The starting design is a 79-residue minibinder that lays two helices against its target, a HEPN domain-containing protein from the Patescibacteria group. All structures and binding effects here are computed, not measured, and may be mistaken.

Target sequence: MKNYENLNPTKEEITTLIESAEGRIKSAKVLLKEQQYRDAISRSYYAFLDAAKALLLTKGKTAKTHEGVLSLFGLEFGKSGEVPKELFRFYKRVKKDREEADYEFLRKFSKSETEEAIKMAEKFVSFIGKKIET

Starting design: SGYAAVFAEVDRVHAVLAPELRARLPAIESGNVNPADREAMRKMSELLDVFFDAAESEESGDENFDEDEYLRRLRRIAQ

This is the structural model for those sequences.
Amino acid sequence: MKNYENLNPTKEEITTLIESAEGRIKSAKVLLKEQQYRDAISRSYYAFLDAAKALLLTKGKTAKTHEGVLSLFGLEFGKSGEVPKELFRFYKRVKKDREEADYEFLRKFSKSETEEAIKMAEKFVSFIGKKIET
Amino acid sequence: SGYAAVFAEVDRVHAVLAPELRARLPAIESGNVNPADREAMRKMSELLDVFFDAAESEESGDENFDEDEYLRRLRRIAQ
Repeated sequence: MKNYENLNPTKEEITTLIESAEGRIKSAKVLLKEQQYRDAISRSYYAFLDAAKALLLTKGKTAKTHEGVLSLFGLEFGKSGEVPKELFRFYKRVKKDREEADYEFLRKFSKSETEEAIKMAEKFVSFIGKKIET
Repeated sequence: SGYAAVFAEVDRVHAVLAPELRARLPAIESGNVNPADREAMRKMSELLDVFFDAAESEESGDENFDEDEYLRRLRRIAQ
């Protein structure tokens, strides 16, 4: 390997967050096949959260709470055009779905709704991953 | 158009809210947030909702577009 050890923890953390986001999408797809729709939606949401944290770290920003992550993500990327508004809409929609999954136990999620949440997460994570590499 | 007025008001409210939220970055980063910190976060989230709603309304040609309703929402956020 040409590189000596790179001791840049922020870059390593960004890479780990993207890999985690991708892993959560893989888990969501397994849960979808097992007809565990609520759990699949939860995993899809955490893929958004991890990817958003990764992008924020490229700006030196962090947040301890889910509300904080979304708020900073909006502040840094909401009007700038750096992140398409469609992807913001996906993030907020799947966050709402996850809140319903956690707190509305009589709310049933369909296969179609779950597939949509996973597709939205894939688009978001893919975009964020490409944006970080540029 | 009426959308232009709405987007201009979005920009004005954003210019008020963004510095207030930036001043709270240490609280957001630590997670040690008070009610005022949460209010600043909620206001930014609400502003972006209005912005995205208006943008989608314009893109779809929404026949029920109500400029005054958007402006009232935005001004309430800025209060």

Binder helix 1 runs from the target's Lys79, past Leu75 and Leu72, to the loop holding Ala63 and Lys64. Helix 2 covers the target's Gly74 and Gly78 and sets acidic side chains against its Lys85, Arg89 and Lys92. Each variant is made from, and compared with, the best design so far, called the incumbent.

On binder helix 1, Arg22 pairs with the target's Glu76, rests on Leu75 and lies near the like-charged Lys61. Binder Ile28 nestles against the target's Ala63, Gly68 and Leu72, with a backbone hydrogen bond to Lys64. What is the predicted binding outcome of Arg22Ile/Ile28Asp?

Result: A large reduction. The variant cannot be placed reliably on the target. Losing a salt bridge and putting a charge into a nonpolar patch could both hurt, and their effects cannot be separated here.

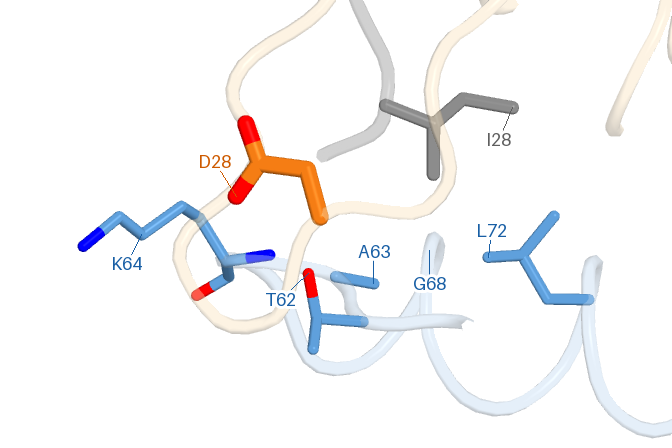
Ile28Asp is laid onto the incumbent's pose, with the old side chain gray, the new one orange, and target Thr62, Ala63, Lys64, Gly68 and Leu72 blue. Only one of the repeated predictions is pictured each time, with dashes for its possible hydrogen bonds; the discussion ignores those that don't recur across predictions.

On binder helix 2, Arg38 grazes target Glu67, and Leu48 lies over target Gly74 and Gly78. Could Arg38Leu/Leu48Tyr cost the binder some of its grip?

Result: Yes, the modelled grip loosens. Leu38 makes no lasting contact. Tyr48 still covers both glycines and hydrogen-bonds to the Gly74 backbone, but binder Ser45 and Asp49 lose target Lys92. Glycines let a helix come very close, so a bulky ring may disturb the seating.

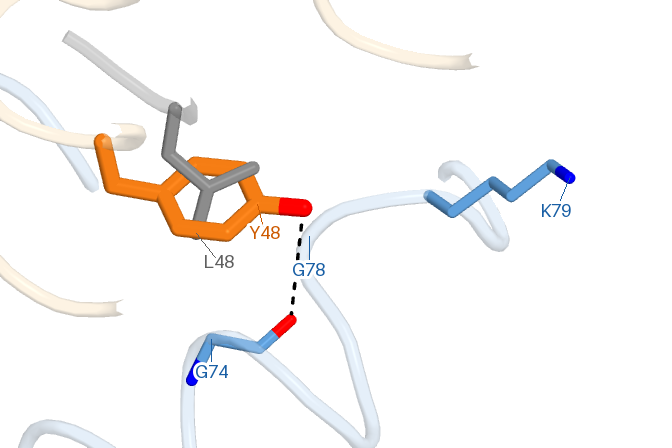
Leu48Tyr is shown with target Gly74, Gly78 and Lys79.

Binder Arg22 meets target Leu75 and Glu76, while Glu29, further along helix 1, only brushes target Thr62, Ala63 and Lys64. Does Arg22His/Glu29Asn leave affinity intact?

Result: No, predicted affinity drops steeply, and no dependable binding arrangement emerges. Histidine is shorter than arginine and mostly uncharged, so it may fail to replace those contacts, though the second swap could contribute.

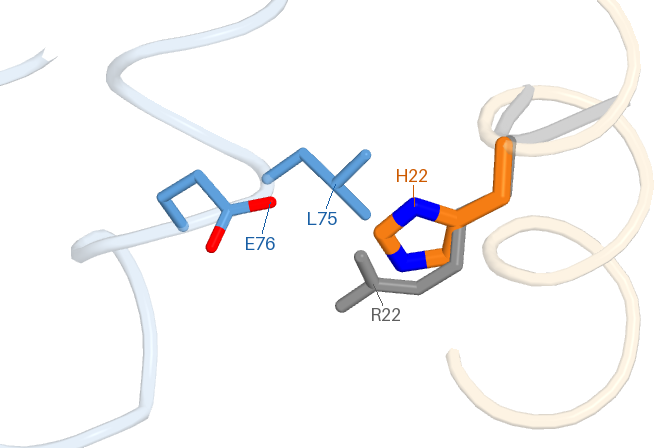
Arg22His is laid onto the incumbent's pose beside target Leu75 and Glu76.

Can Glu29Met, which puts a flexible nonpolar side chain at that lightly engaged binder position, be regarded as beneficial for engaging the target?

Result: No, it is predicted to be inconsequential. Met29 leans on target Lys61 and Thr62, and the binder shifts. Its Asp11 trades a salt bridge with target Lys79 for hydrogen bonds to Ser80, and its Leu25 leaves target Leu72. Gains and losses appear to cancel, and the swap is not kept.

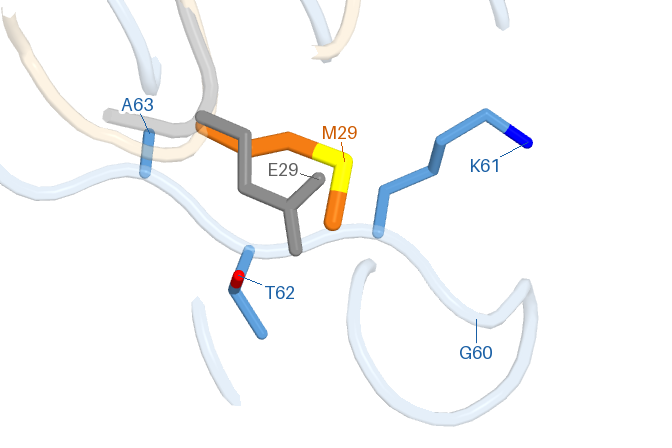
Glu29Met is shown with target Gly60, Lys61, Thr62 and Ala63.

Ala18, on binder helix 1, only just reaches target Leu75, much as binder Glu29 skims the target's Thr62 loop. What is the expected binding outcome of Ala18Leu/Glu29Leu?

Result: A large reduction, with no trustworthy placement of the binder. Since position 29 tolerates methionine, crowding by the larger side chain at 18 is a plausible cause, but neither leucine is tested alone.

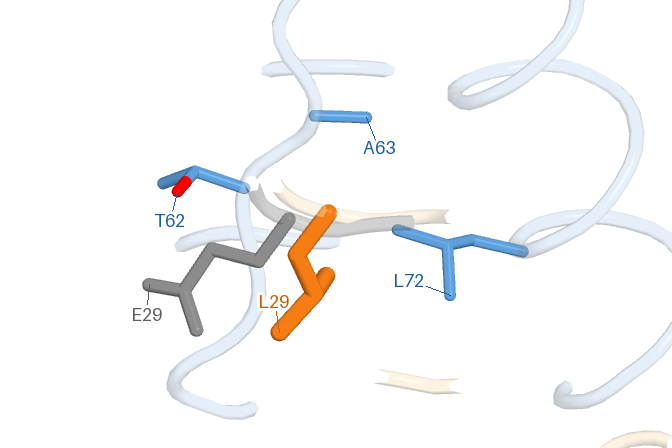
Glu29Leu is shown with target Thr62, Ala63 and Leu72.

Toward opposite ends of binder helix 1, Asp11 forms a salt bridge with target Lys79 and Ile28 fits against target Ala63, Gly68 and Leu72. Could Asp11Glu/Ile28Tyr weaken the binder's grip?

Result: Yes, the predicted grip loosens. Glu11 keeps the charge but has no steady partner. Tyr28 retains the backbone bond to target Lys64 while losing the side-chain packing, which suggests that the ring fits this patch poorly.

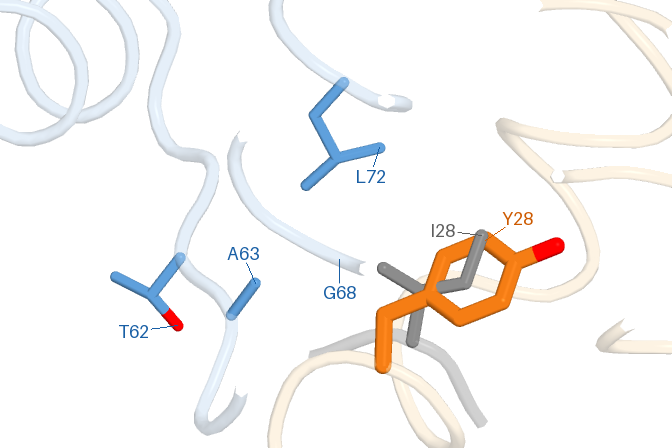
Ile28Tyr is shown with target Thr62, Ala63, Gly68 and Leu72.

Glu20, on binder helix 1, has no lasting target contact, and binder Glu29 sits at the fringe of the target's Thr62 loop. Does Glu20Asp/Glu29Met preserve affinity?

Result: Yes, computed affinity is intact, and the incumbent stays. Asp20 remains unengaged, Met29 touches target Thr62, and the binder shifts much as with Glu29Met alone. Shortening the acid at 20 seems to matter little.

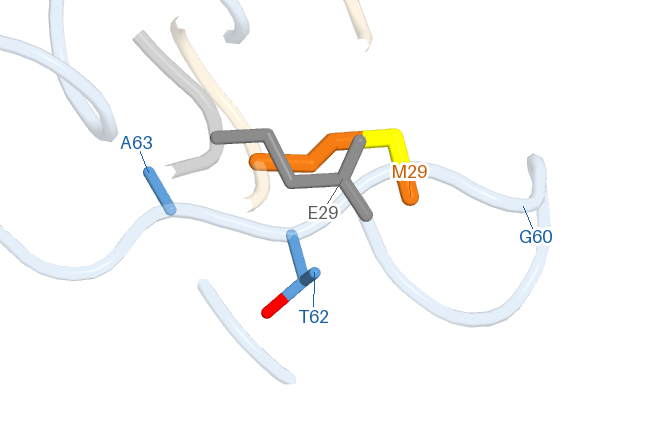
Glu29Met is shown with target Gly60, Thr62 and Ala63.

Binder Leu48 covers the flat surface at target Gly74 and Gly78. Can Leu48Phe be regarded as beneficial?

Result: No, it is predicted to be detrimental. Phe48 additionally reaches target Phe73 and Tyr91, yet binder Ser45 and Asp49 lose target Lys92, and binder Val10 leaves target Lys79. The same losses accompany Tyr48, suggesting that a ring here gains local contact at the expense of the wider fit.

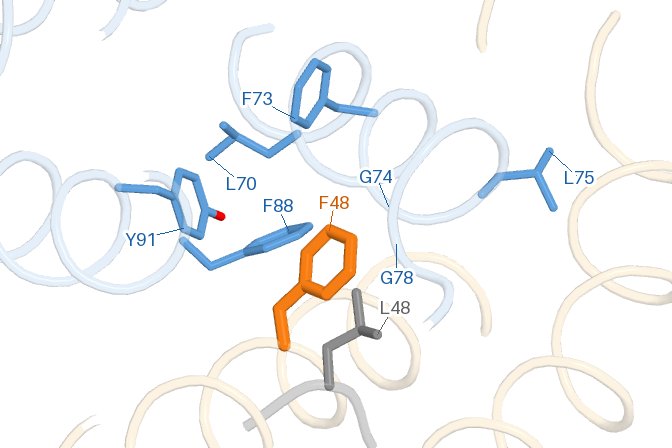
Leu48Phe is shown with target Leu70, Phe73, Gly74, Leu75, Gly78, Phe88 and Tyr91.

Binder Ile28 and Leu48 both press branched side chains against target glycines, Gly68 for the first and Gly74 and Gly78 for the second. What is the predicted outcome of Ile28Met/Leu48Phe?

Result: A large reduction. Met28 keeps target Leu72 and the Lys64 backbone bond but gives up Ala63 and Gly68. Phe48 stays over its glycines, and the links to target Lys92 again disappear. The drop exceeds that from Leu48Phe alone, so isoleucine's compact shape probably matters.

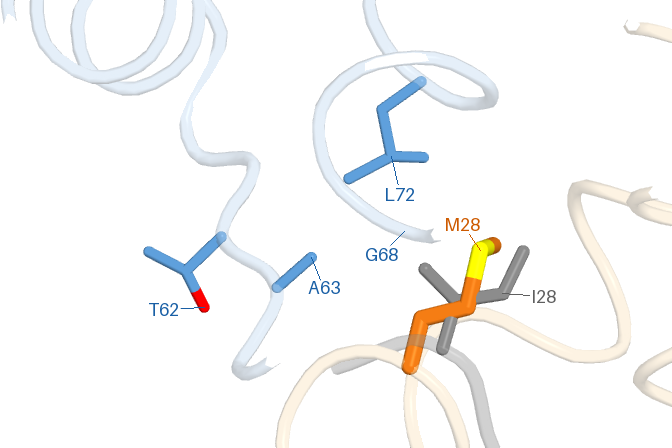
Ile28Met is shown with target Thr62, Ala63, Gly68 and Leu72.

The binder's His14, on helix 1, and Phe51, on helix 2, both rest against target Lys79. Could His14Phe/Phe51Tyr cost some grip?

Result: No, the modelled grip tightens, and this variant becomes the incumbent. Both rings keep Lys79, while Phe14 adds target Leu75 and Tyr51 adds target Lys85, although binder Glu59 loses its salt bridge there. Better cover of the leucine and the lysines' hydrocarbon stems may explain the gain, which belongs to the swaps jointly.

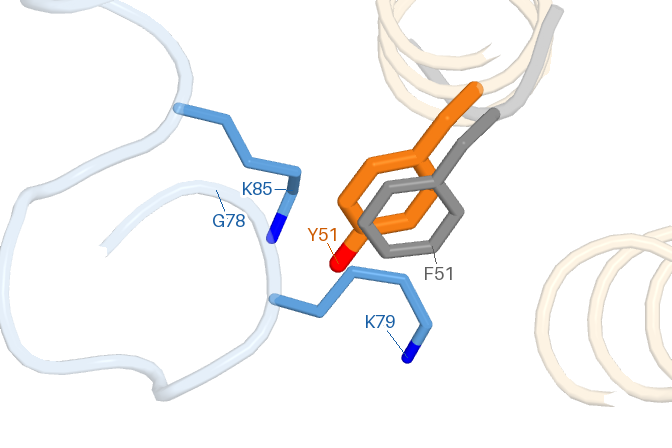
Phe51Tyr is shown with target Gly78, Lys79 and Lys85.

Met44, on binder helix 2, now touches target Leu75. Does Met44Leu leave affinity unchanged?

Result: No, predicted affinity actually increases, and the swap is carried forward. Leu44 touches the same Leu75, while binder Phe14 slips off it and binder Leu21 leaves target Ser71. The contacts do not explain the gain, though leucine's lower flexibility may make it less costly to hold in place.

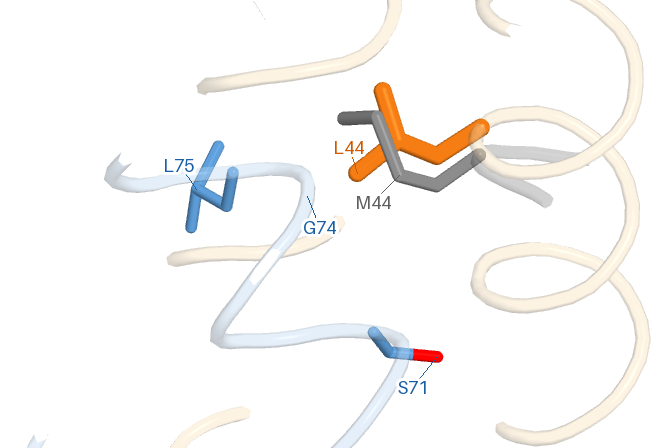
Met44Leu is shown with target Ser71, Gly74 and Leu75.

In this incumbent, binder Glu29 hydrogen-bonds to target Thr62. Can Glu29Gln, similar in size but uncharged, be counted as beneficial?

Result: No, its computed effect is negligible, and it is not kept. Gln29 has a backbone bond to target Lys64 in place of the Thr62 contact. The charge here appears dispensable.

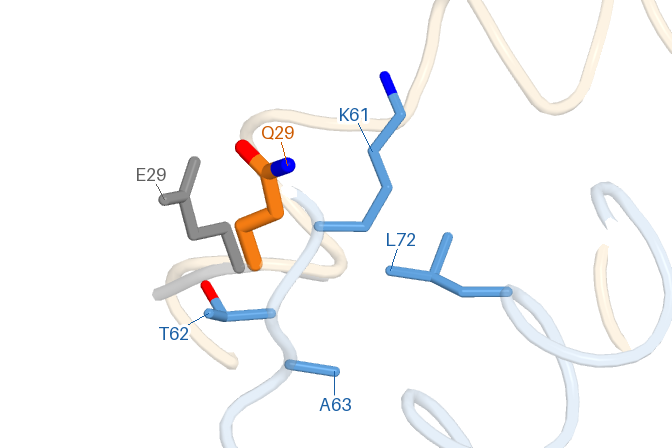
Glu29Gln is shown with target Lys61, Thr62, Ala63 and Leu72.

Binder Phe14 lies against target Lys79, and Ala55, on binder helix 2, against target Lys85. What is the modelled binding outcome of Phe14Asn/Ala55Glu?

Result: A large reduction. Asn14 still touches Lys79, Glu55 forms a salt bridge with Lys85, and binder Arg22 regains its pairing with target Glu76, so the contacts alone do not account for it. A small polar side chain may be a poor substitute for the ring's broad surface, but Glu55 could share the blame.

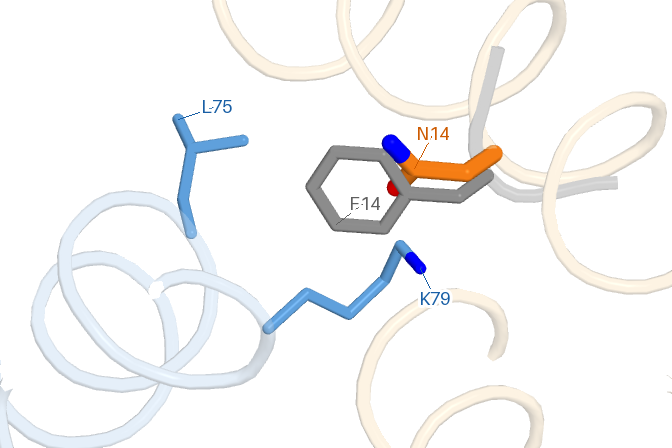
Phe14Asn is shown with target Leu75 and Lys79.

Binder Ile28 currently sits on target Gly68 and Leu72, its backbone bonded to Lys64. Could Ile28Tyr by itself cost the binder some grip?

Result: Yes, the predicted grip loosens drastically, leaving no reliable bound arrangement. This isolates the swap, and together with the earlier Tyr28 variant it suggests that the patch cannot comfortably seat a large ring.

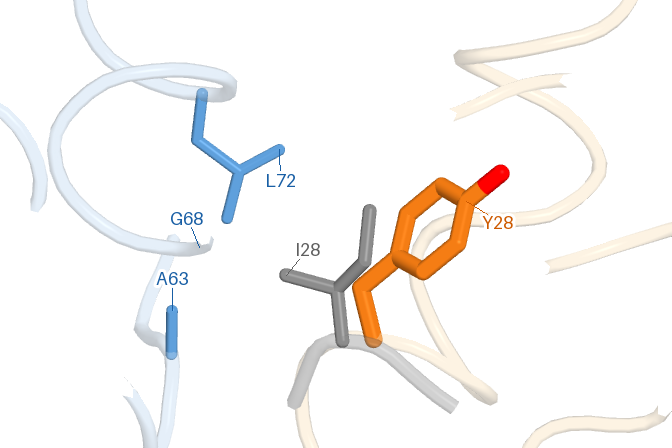
Ile28Tyr is shown with target Ala63, Gly68 and Leu72.

On binder helix 2, Ser45 hydrogen-bonds to target Lys92 and Ala55 touches target Lys85. Does Ser45Asp/Ala55Gln leave affinity where it is?

Result: No, computed affinity rises, and both swaps enter the incumbent. Asp45 makes a salt bridge with Lys92, and Gln55 lies against Lys85. Binder Asp49 and Glu59 also gain salt bridges, with target Arg89 and Lys85 respectively. A better charge match to this basic stretch is a likely reason, although neither swap is isolated.

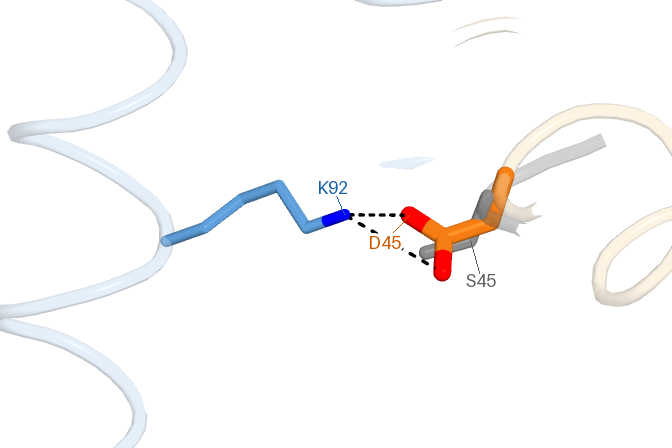
Ser45Asp is shown with target Lys92.

Glu63 sits in a binder loop without steady target contact. Can Glu63Pro be regarded as beneficial for engagement?

Result: No, it is expected to be inconsequential, and the incumbent stands. Pro63 also stays clear of the target, though binder Leu48 picks up target Phe88. The loop is probably too remote for stiffening it to matter.

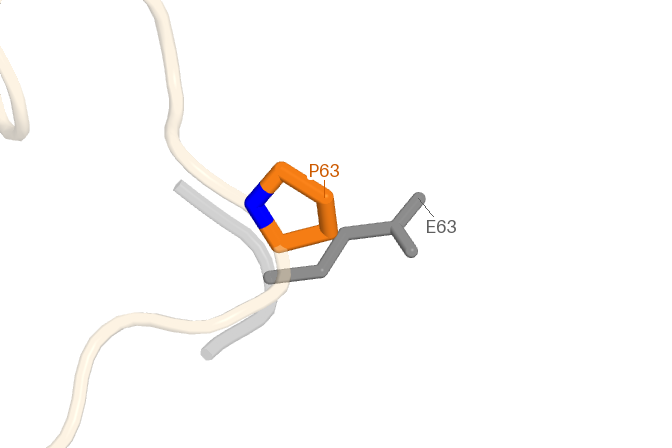
Glu63Pro is shown, with no target residue near enough to draw.

Asp49, on binder helix 2, pairs with both Arg89 and Lys92 of the target. Does Asp49Asn leave affinity intact?

Result: Yes, predicted affinity holds, and the swap is not adopted. Asn49 loses the salt bridges but hydrogen-bonds to Lys92. Neighbouring binder acids may compensate, since in the incumbent Asp45 also serves target Lys92, and Asp53 and Glu56 serve target Arg89.

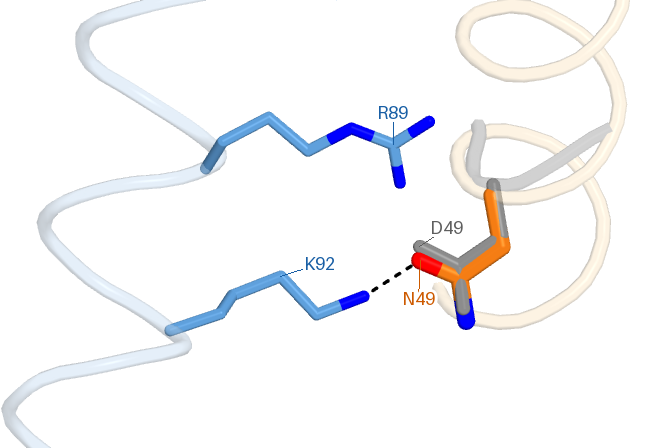
Asp49Asn is shown with target Arg89 and Lys92.

The best design overall carries His14Phe/Met44Leu/Ser45Asp/Phe51Tyr/Ala55Gln. It is predicted to bind far better than the start, and its interface is modelled with confidence.

Final design: SGYAAVFAEVDRVFAVLAPELRARLPAIESGNVNPADREAMRKLDELLDVYFDAQESEESGDENFDEDEYLRRLRRIAQ

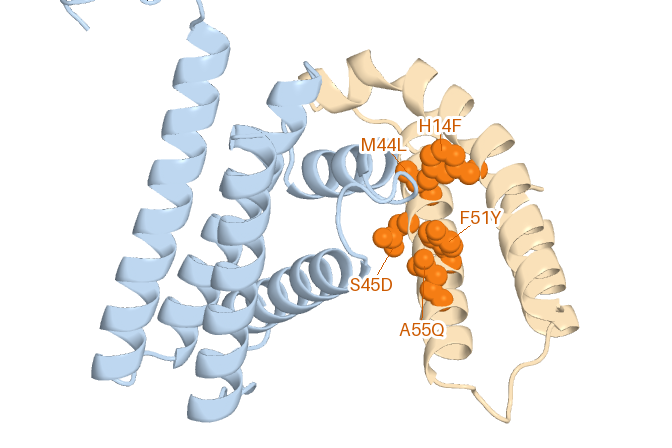
The final complex shows the target in pale blue and the binder in pale orange, with side chains that differ from the start as orange spheres.

Against this target, the predictions favor compact, branched nonpolar side chains at the close contacts: binder Ile28 on target Ala63, Gly68 and Leu72, Leu44 on target Leu75, and Leu48 over target Gly74 and Gly78. Rings suit the long basic side chains, with binder Phe14 and Tyr51 against target Lys79, and Phe52 against target Lys85 and Arg89 as well as Phe88. Acids complete the interface, with binder Asp11 facing target Lys79, and Asp45, Asp49, Asp53, Glu56 and Glu59 lining the target's Lys92, Arg89 and Lys85. The favored design has a neutral glutamine at 55, and the charge at binder position 29 or 49 can be given up with little predicted effect.

The predictions disfavor rings at binder positions 28 and 48, even when, as at 48, they add contacts. On the weaker evidence of paired swaps, they also discourage aspartate or methionine at 28, replacing Arg22, enlarging Ala18, and putting a small polar residue at 14.